The target was TsaE, a tRNA threonylcarbamoyladenosine biosynthesis protein from the Terrabacteria group, and the starting design was a 63-residue minibinder.

Target sequence: MDGAGGRRADRRRGAGRGRGGGRPHHARAAGRRGEPLTIRTHNEAETLRVGRVLGSRLRTGDLVALTGELGTGKTVLARGIAAGAGAGGYMASPTFTLVREYSGPVPIYHVDLFRLDPSEAADLGLEEVLERGITVIEWAEKAPFLLRPPMLRVTMLFADGPDERVLHLEAAGEGPAAAVTALAVVGVETD

Starting binder: SRRELIMERAKALLKPLYRFMKEDGVDDITVDQLMEEVQRQMSYVTFTDDEIAELREFAASLI

The two are predicted to dock like this:
Amino acid sequence: MDGAGGRRADRRRGAGRGRGGGRPHHARAAGRRGEPLTIRTHNEAETLRVGRVLGSRLRTGDLVALTGELGTGKTVLARGIAAGAGAGGYMASPTFTLVREYSGPVPIYHVDLFRLDPSEAADLGLEEVLERGITVIEWAEKAPFLLRPPMLRVTMLFADGPDERVLHLEAAGEGPAAAVTALAVVGVETD
Amino acid sequence: SRRELIMERAKALLKPLYRFMKEDGVDDITVDQLMEEVQRQMSYVTFTDDEIAELREFAASLI
């Protein structure tokens, strides 16, 4: 943000009234949104690196909702995010990834809803998990009742090359917005 | 408690894992197979002997 127009500095504005009006803490925590970002990756290693950059800025309570067709690389991105958030070791996918918890600076949960129906997903009790650590959900559209800020939504699409992908990122909340900003600054134009 | 949440989640995983095995055509699904897969899903958890016995009893009730 360039504040050439003035005010941007930090100060701001006429702070003529002294305080917030309604719900100060909760509204502020949920209100920040980052600029949407679209990026392209050219191979699996780049998708994994994108995940690591995103994960490095996430914090307790942050949700990552991954959507996209089968084979677009949601699992690769989820592994990158877990690694960037500090999950111990590089994780291989199990045969049936349903819910996996990893140790890290905070707990990290990787959830894949592909083969579950919504009632089975509800039975896993994931609402409690969302407040305890960082949660990454593949096929997140199957559990819309879980999707709330702070949240990073990533939509993955095939692109022109066989290994190329397009990622659309939308953030709400401080951690998700910081993750998108970090990715925009670091870039992914290698290779 | 954290152990209670872990046990509740393990039981909730056993149900769809049993269904996946049936859908995938596994004949003669056993408690041992279900226990192996739930342990794989929760590989960072070490269950106590009492917890394993409880999960095995629950798995047997699904079959």

All structures and binding outcomes here were computational estimates, and none was measured.

The binder's first helix laid Ala12, Leu13, Pro16, Leu17 and Phe20 across a hydrophobic patch formed by target Phe96, Leu98, Leu116 and Leu124. Binder Arg19 formed a salt bridge with target Glu120, as did Glu23 and Asp24 with target Arg115. On the second helix, Gln41 hydrogen-bonded to the target backbone, and Tyr44 in the following loop rested against target Glu101. Each round mutated the reference, the best design up to that point, and was compared with it.

## Round 1: F20D

F20D was predicted to destabilize the complex. Binder Phe20 had nestled against target Phe96, Leu98 and Arg115, whereas the variant could not be placed reliably. A short, charged side chain probably suited this largely nonpolar pocket poorly.

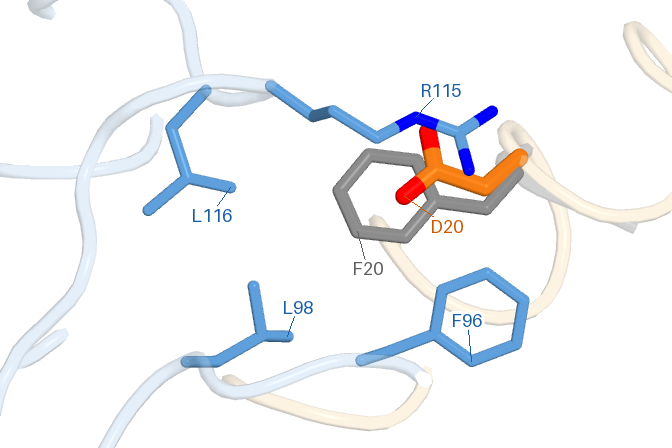
F20D laid onto the earlier pose near target Phe96, Leu98 and Arg115, with the old side chain gray, the new one orange and target residues blue. Throughout, dashed lines are the polar contacts of just the one model drawn; the description keeps to bonds found in a majority of the models.

## Round 2: L5Q and A12F

L5Q and A12F likely made a poorer binder than the reference, with no dependable pose. Binder Leu5 had only grazed the target, while Ala12 sat against target Asp123 and Leu124. A phenyl ring may have crowded that spot, though neither mutation was tested alone.

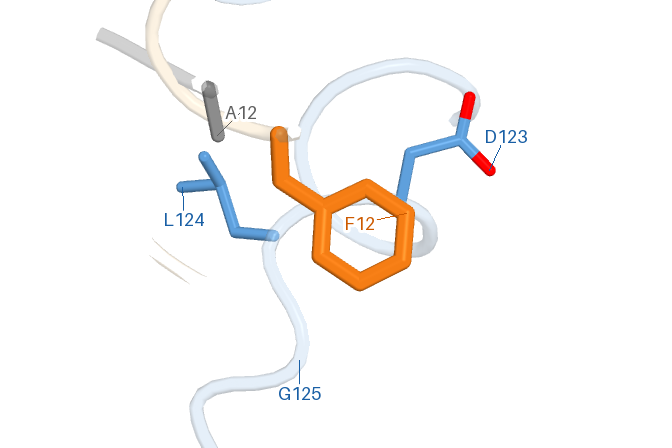
A12F beside target Asp123, Leu124 and Gly125.

## Round 3: R9I and L17K

With R9I and L17K, the modelled complex seemed more loosely bound, and its arrangement was uncertain. Binder Arg9 had touched target Val99, and Leu17 had covered target Phe96 and Leu98. Bringing lysine's charge to those hydrophobic residues was one plausible cost.

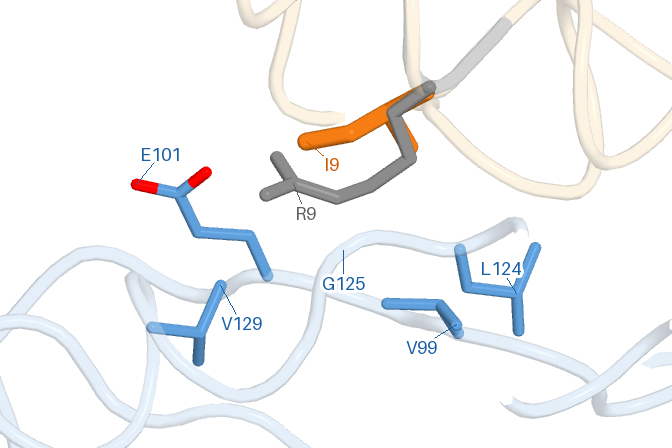
R9I laid onto the earlier pose near target Val99 and Leu124.

## Round 4: R2D and S43P

Carrying R2D and S43P, the binder was expected to bind much as before. Position 2 exchanged a salt bridge with target Glu101 for one with Arg132, apparently finding a partner with either charge. Binder Pro43, like the serine, hardly reached the target. The reference stayed.

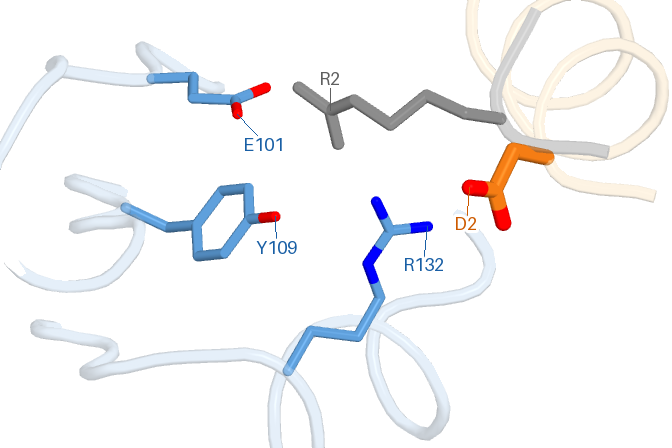
R2D with target Glu101, Tyr109 and Arg132.

## Round 5: L5M and R9E

The predicted outcome of L5M and R9E was a less stable complex, without a trustworthy pose. Binder Glu9 replaced the arginine touching target Val99 and might have been repelled by acidic target residues such as Glu128. The contribution of Met5 could not be separated.

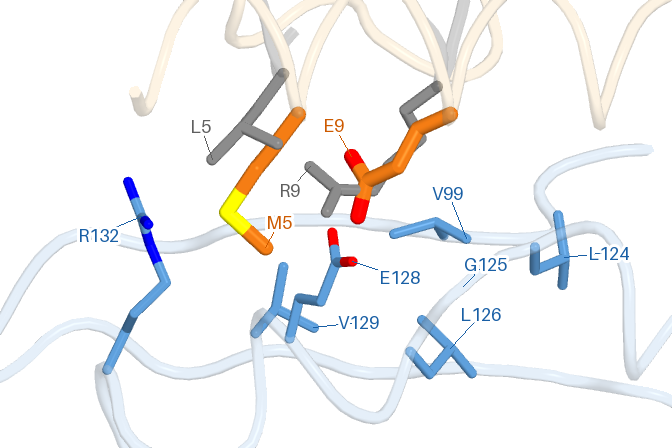
L5M and R9E near target Val99, Leu124, Glu128 and Arg132.

## Round 6: R2M

R2M left the binder likely on par with the reference and was not kept. Methionine gave up the salt bridge to target Glu101 and merely brushed Glu128 and Arg132. That bridge seemed dispensable, although new hydrogen bonds from binder Arg40 may have compensated.

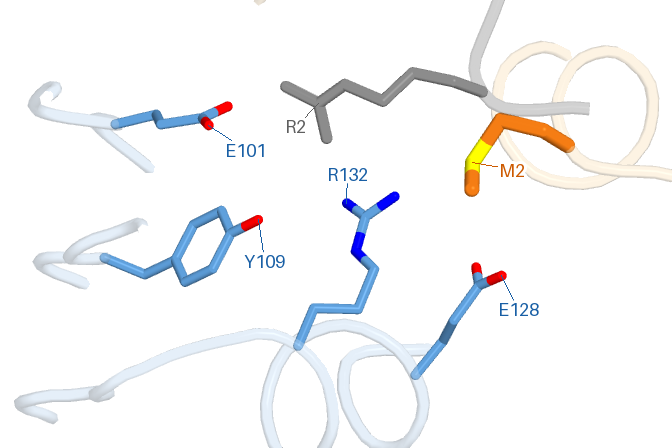
R2M with target Glu101, Glu128 and Arg132.

## Round 7: Y44W

With Y44W, the computed complex seemed about as tightly bound. The larger ring kept contact with target Glu101 and also reached Val99 and Tyr109. The extra contact brought no evident benefit, so tyrosine stayed.

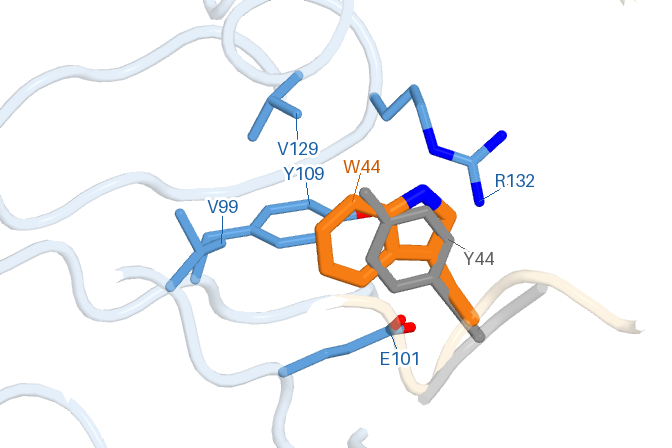
Y44W with target Val99, Glu101 and Tyr109, the old binder laid onto the new pose.

## Round 8: Y44H

Bearing Y44H, the binder was predicted to engage the target about as readily. Histidine still leaned on target Glu101 and added a hydrogen bond to it. In this pose, the three aromatic rings appeared interchangeable, and the reference was unchanged.

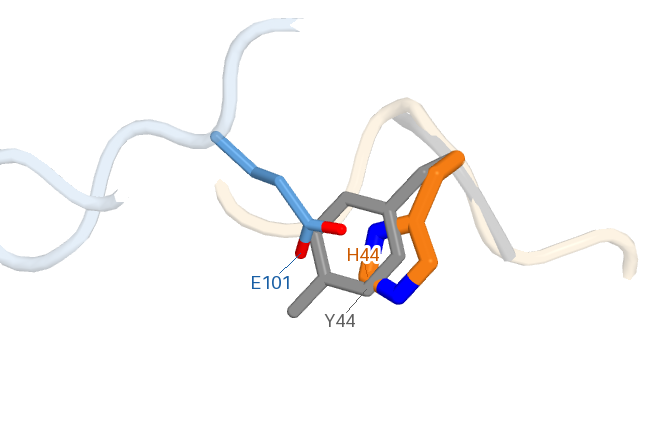
Y44H beside target Glu101, the old binder laid onto the new pose.

## Round 9: F20D and S43Q

F20D and S43Q together were computed to destabilize the complex, leaving no credible pose. Binder Ser43 had only skimmed target Arg100, and glutamine there did not offset the loss of the ring against target Phe96 and Leu98.

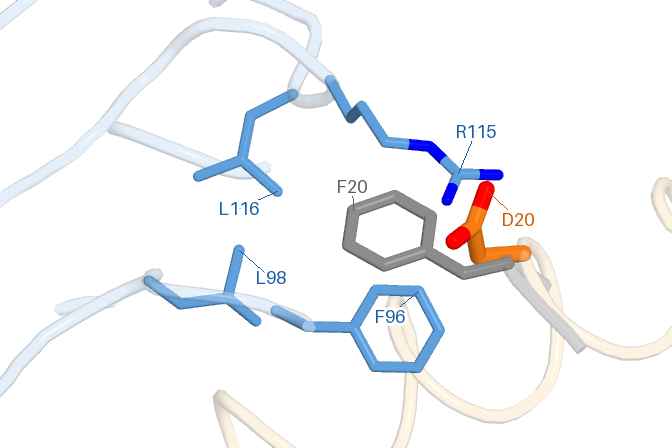
F20D laid onto the earlier pose among target Phe96, Leu98, Arg115 and Leu116.

## Round 10: R9N and S43T

R9N and S43T likely made a better binder, which became the reference. Binder Asn9 contacted target Leu124 instead of Val99, and Thr43 hydrogen-bonded to target Glu101.

The surrounding interface shifted too. Binder Arg2 now paired with target Glu128, Tyr44 lay against target Glu128, Val129 and Arg132, and Met21 met target Phe96 as Leu17 lost its contacts. The gain may have come from this reseating, and neither mutation could be credited alone.

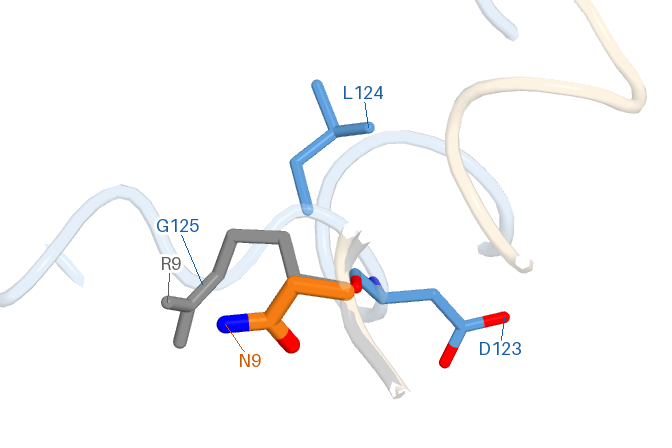
R9N near target Asp123, Leu124 and Gly125, the old binder laid onto the new pose.

## Round 11: Y44W

With Y44W on the new reference, the modelled complex seemed far more tightly bound, and the mutation was kept. Tryptophan retained the contacts with target Glu128, Val129 and Arg132 and added Val99. Unlike in round 7, its broad ring spanned both valines, which suggested that its value depended on how the binder sat.

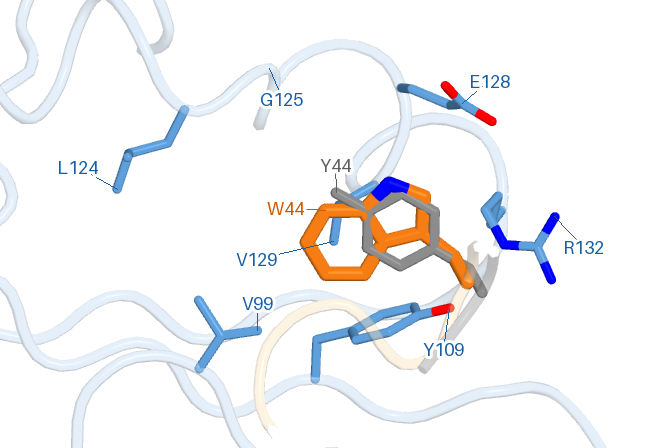
Y44W among target Val99, Glu128, Val129 and Arg132.

## Round 12: F20W

Given F20W, the binder was expected to bind less readily. Tryptophan added contact with target Leu98 and a hydrogen bond to the backbone of target Arg115, while binder Arg19 lost its own bond to that backbone. The bulkier ring may have disturbed its neighbor.

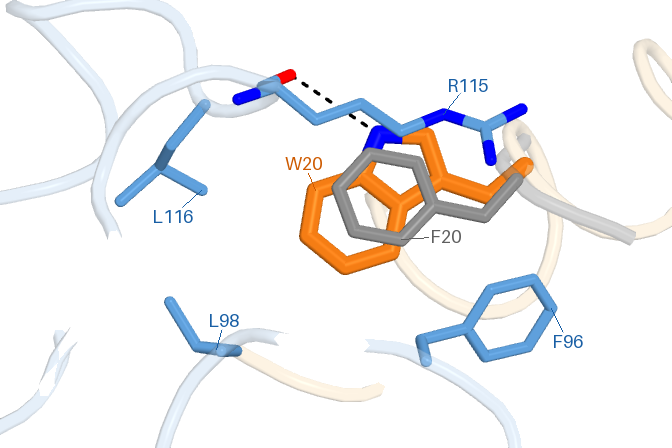
F20W among target Phe96, Leu98, Arg115 and Leu116.

## Round 13: F20L and W44Q

The predicted outcome of F20L and W44Q was a much less stable complex, with no reliable placement. Binder rings were removed both beside target Phe96 and over target Val99 and Val129, probably sacrificing nonpolar burial at both ends of the interface.

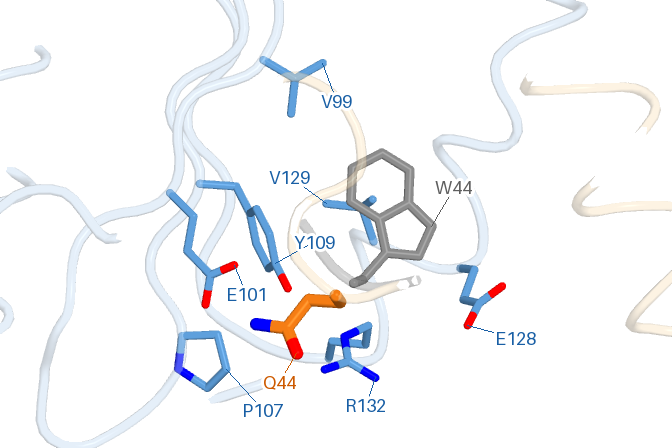
W44Q laid onto the earlier pose near target Val99, Glu128, Val129 and Arg132.

## Round 14: R2E and F20Y

R2E and F20Y likely made a far poorer binder, and its pose was unresolved. Binder Glu2 put a like charge where arginine had paired with target Glu128, while Tyr20 brought a hydroxyl to the pocket by target Phe96 and Leu116. Either could have been responsible.

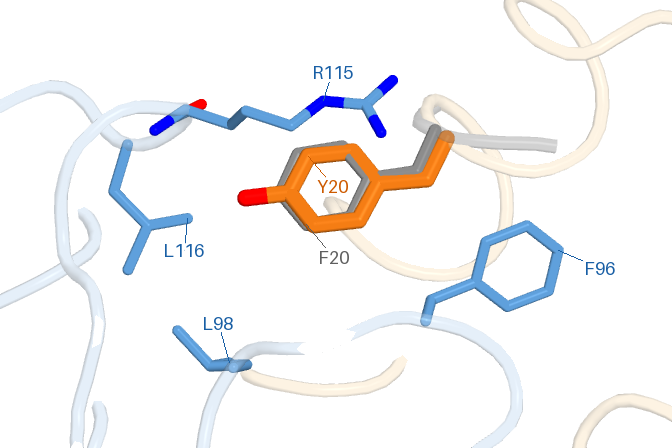
F20Y near target Phe96, Leu98, Arg115 and Leu116.

## Round 15: E37A and Q41E

With E37A and Q41E, the computed complex seemed looser. Binder Glu37 had hydrogen-bonded to target Thr95 and the Phe96 backbone, and alanine made no lasting contact. Binder Glu41 still bonded to the target backbone, but at Leu98 and Val99 instead of Phe96 and Val99. A thinner polar network plausibly explained the decline.

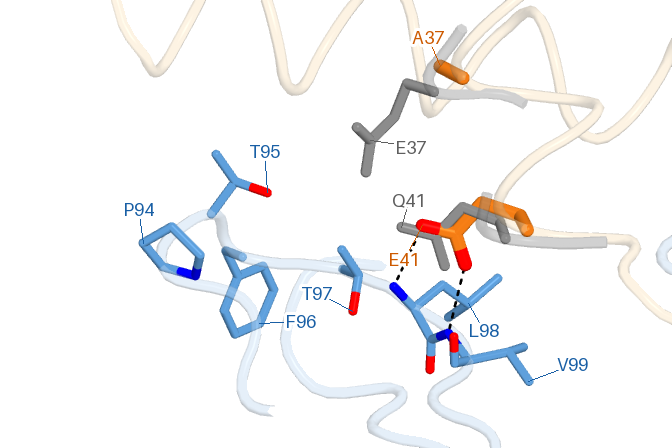
E37A and Q41E along target Pro94 through Val99.

## Round 16: F20L

Carrying F20L alone, the binder was predicted to bind far less readily. Leucine touched target Phe96, Leu98 and Arg115 but lost Leu116 and the backbone hydrogen bond to Arg115. Binder Glu37 also lost its hydrogen bonds to target Thr95 and Phe96, so the smaller side chain may have unsettled both helices in this setting.

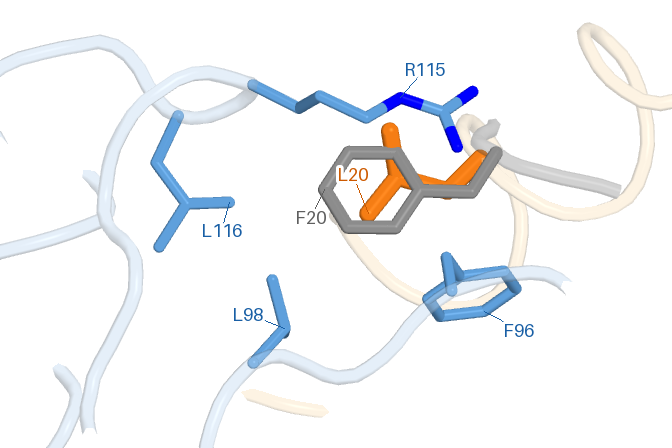
F20L among target Phe96, Leu98, Arg115 and Leu116.

## Round 17: I6R

I6R was predicted to stabilize the complex and joined the reference. Binder Ile6 had made no persistent contact, whereas the long, positive arginine formed a salt bridge with target Glu128, a likely source of the gain. Binder Asn9 also picked up target Asp123.

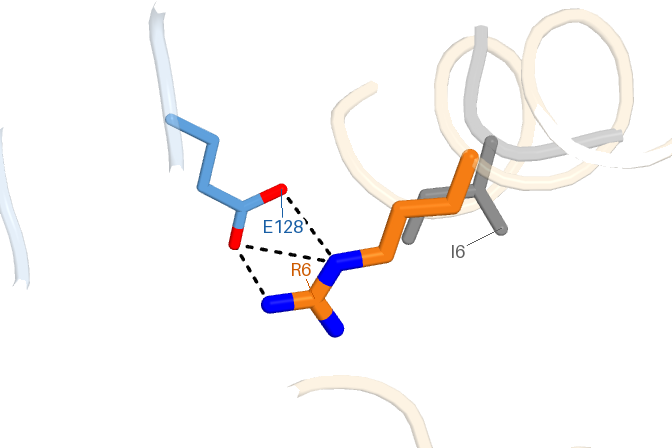
I6R beside target Glu128.

## Round 18: P16V and F20L

P16V and F20L likely made a better binder than the reference, and both were kept. Binder Val16 touched target Leu116 and Glu120, as proline had. Leu20 lay against target Phe96, Leu98 and Arg115, this time preserving the backbone hydrogen bond, and binder Asp24 and Arg40 gained bonds to target Thr95 and Thr97, respectively.

Replacing proline restores a backbone amide hydrogen, which may have let the helix seat leucine differently. However, P16V was never tested alone, and Arg6 had also arrived since round 16.

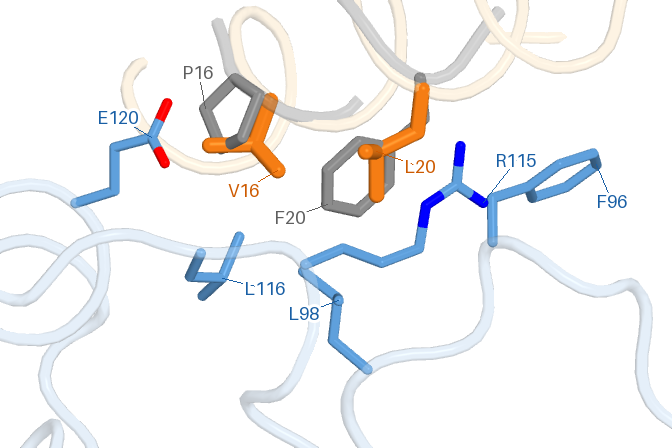
P16V and F20L with target Phe96, Leu98, Arg115, Leu116 and Glu120.

## What the predictions favored

The best design overall carried I6R, R9N, P16V, F20L, S43T and Y44W. It had a confidently modelled interface and was predicted to bind far better than the start.

Final binder: SRRELRMENAKALLKVLYRLMKEDGVDDITVDQLMEEVQRQMTWVTFTDDEIAELREFAASLI

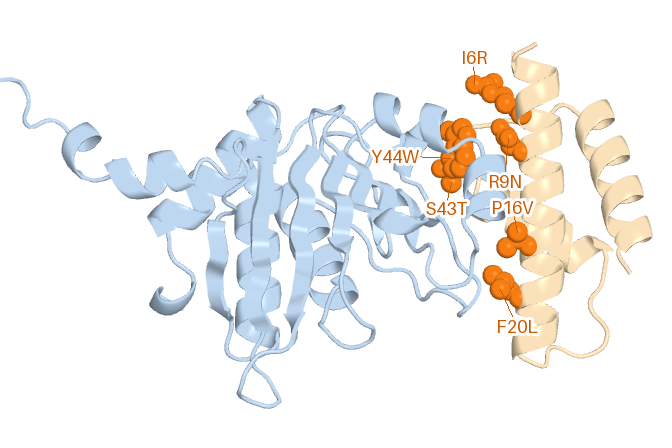
The final complex, with the target pale blue, the binder pale orange and side chains that differ from the start as orange spheres.

The predictions favored two hydrophobic anchors. Binder position 20, facing target Phe96 and Leu98, suited phenylalanine, or leucine when accompanied by Val16 and Arg6. Position 44 suited tryptophan spanning target Val99 and Val129, once Asn9 and Thr43 were present. Between the anchors, small Ala12 and nonpolar Leu13 stayed against target Asp123 and Leu124, respectively.

Around these, the models favored arginine at binder position 6, joining Arg2 at target Glu128, and neutral polar residues at 9 and 43. Binder Arg19, Glu23 and Asp24 retained their salt bridges, while Glu37 and Gln41 lined the target's Phe96 loop.

The predictions argued against aspartate or tryptophan at position 20, and against leucine there without its accompanying changes. Bulk at 12, lysine at 17, glutamate at 9, tyrosine at 20, glutamine at 44 and changes at 37 and 41 were also suspect, though each was seen only in a paired mutation.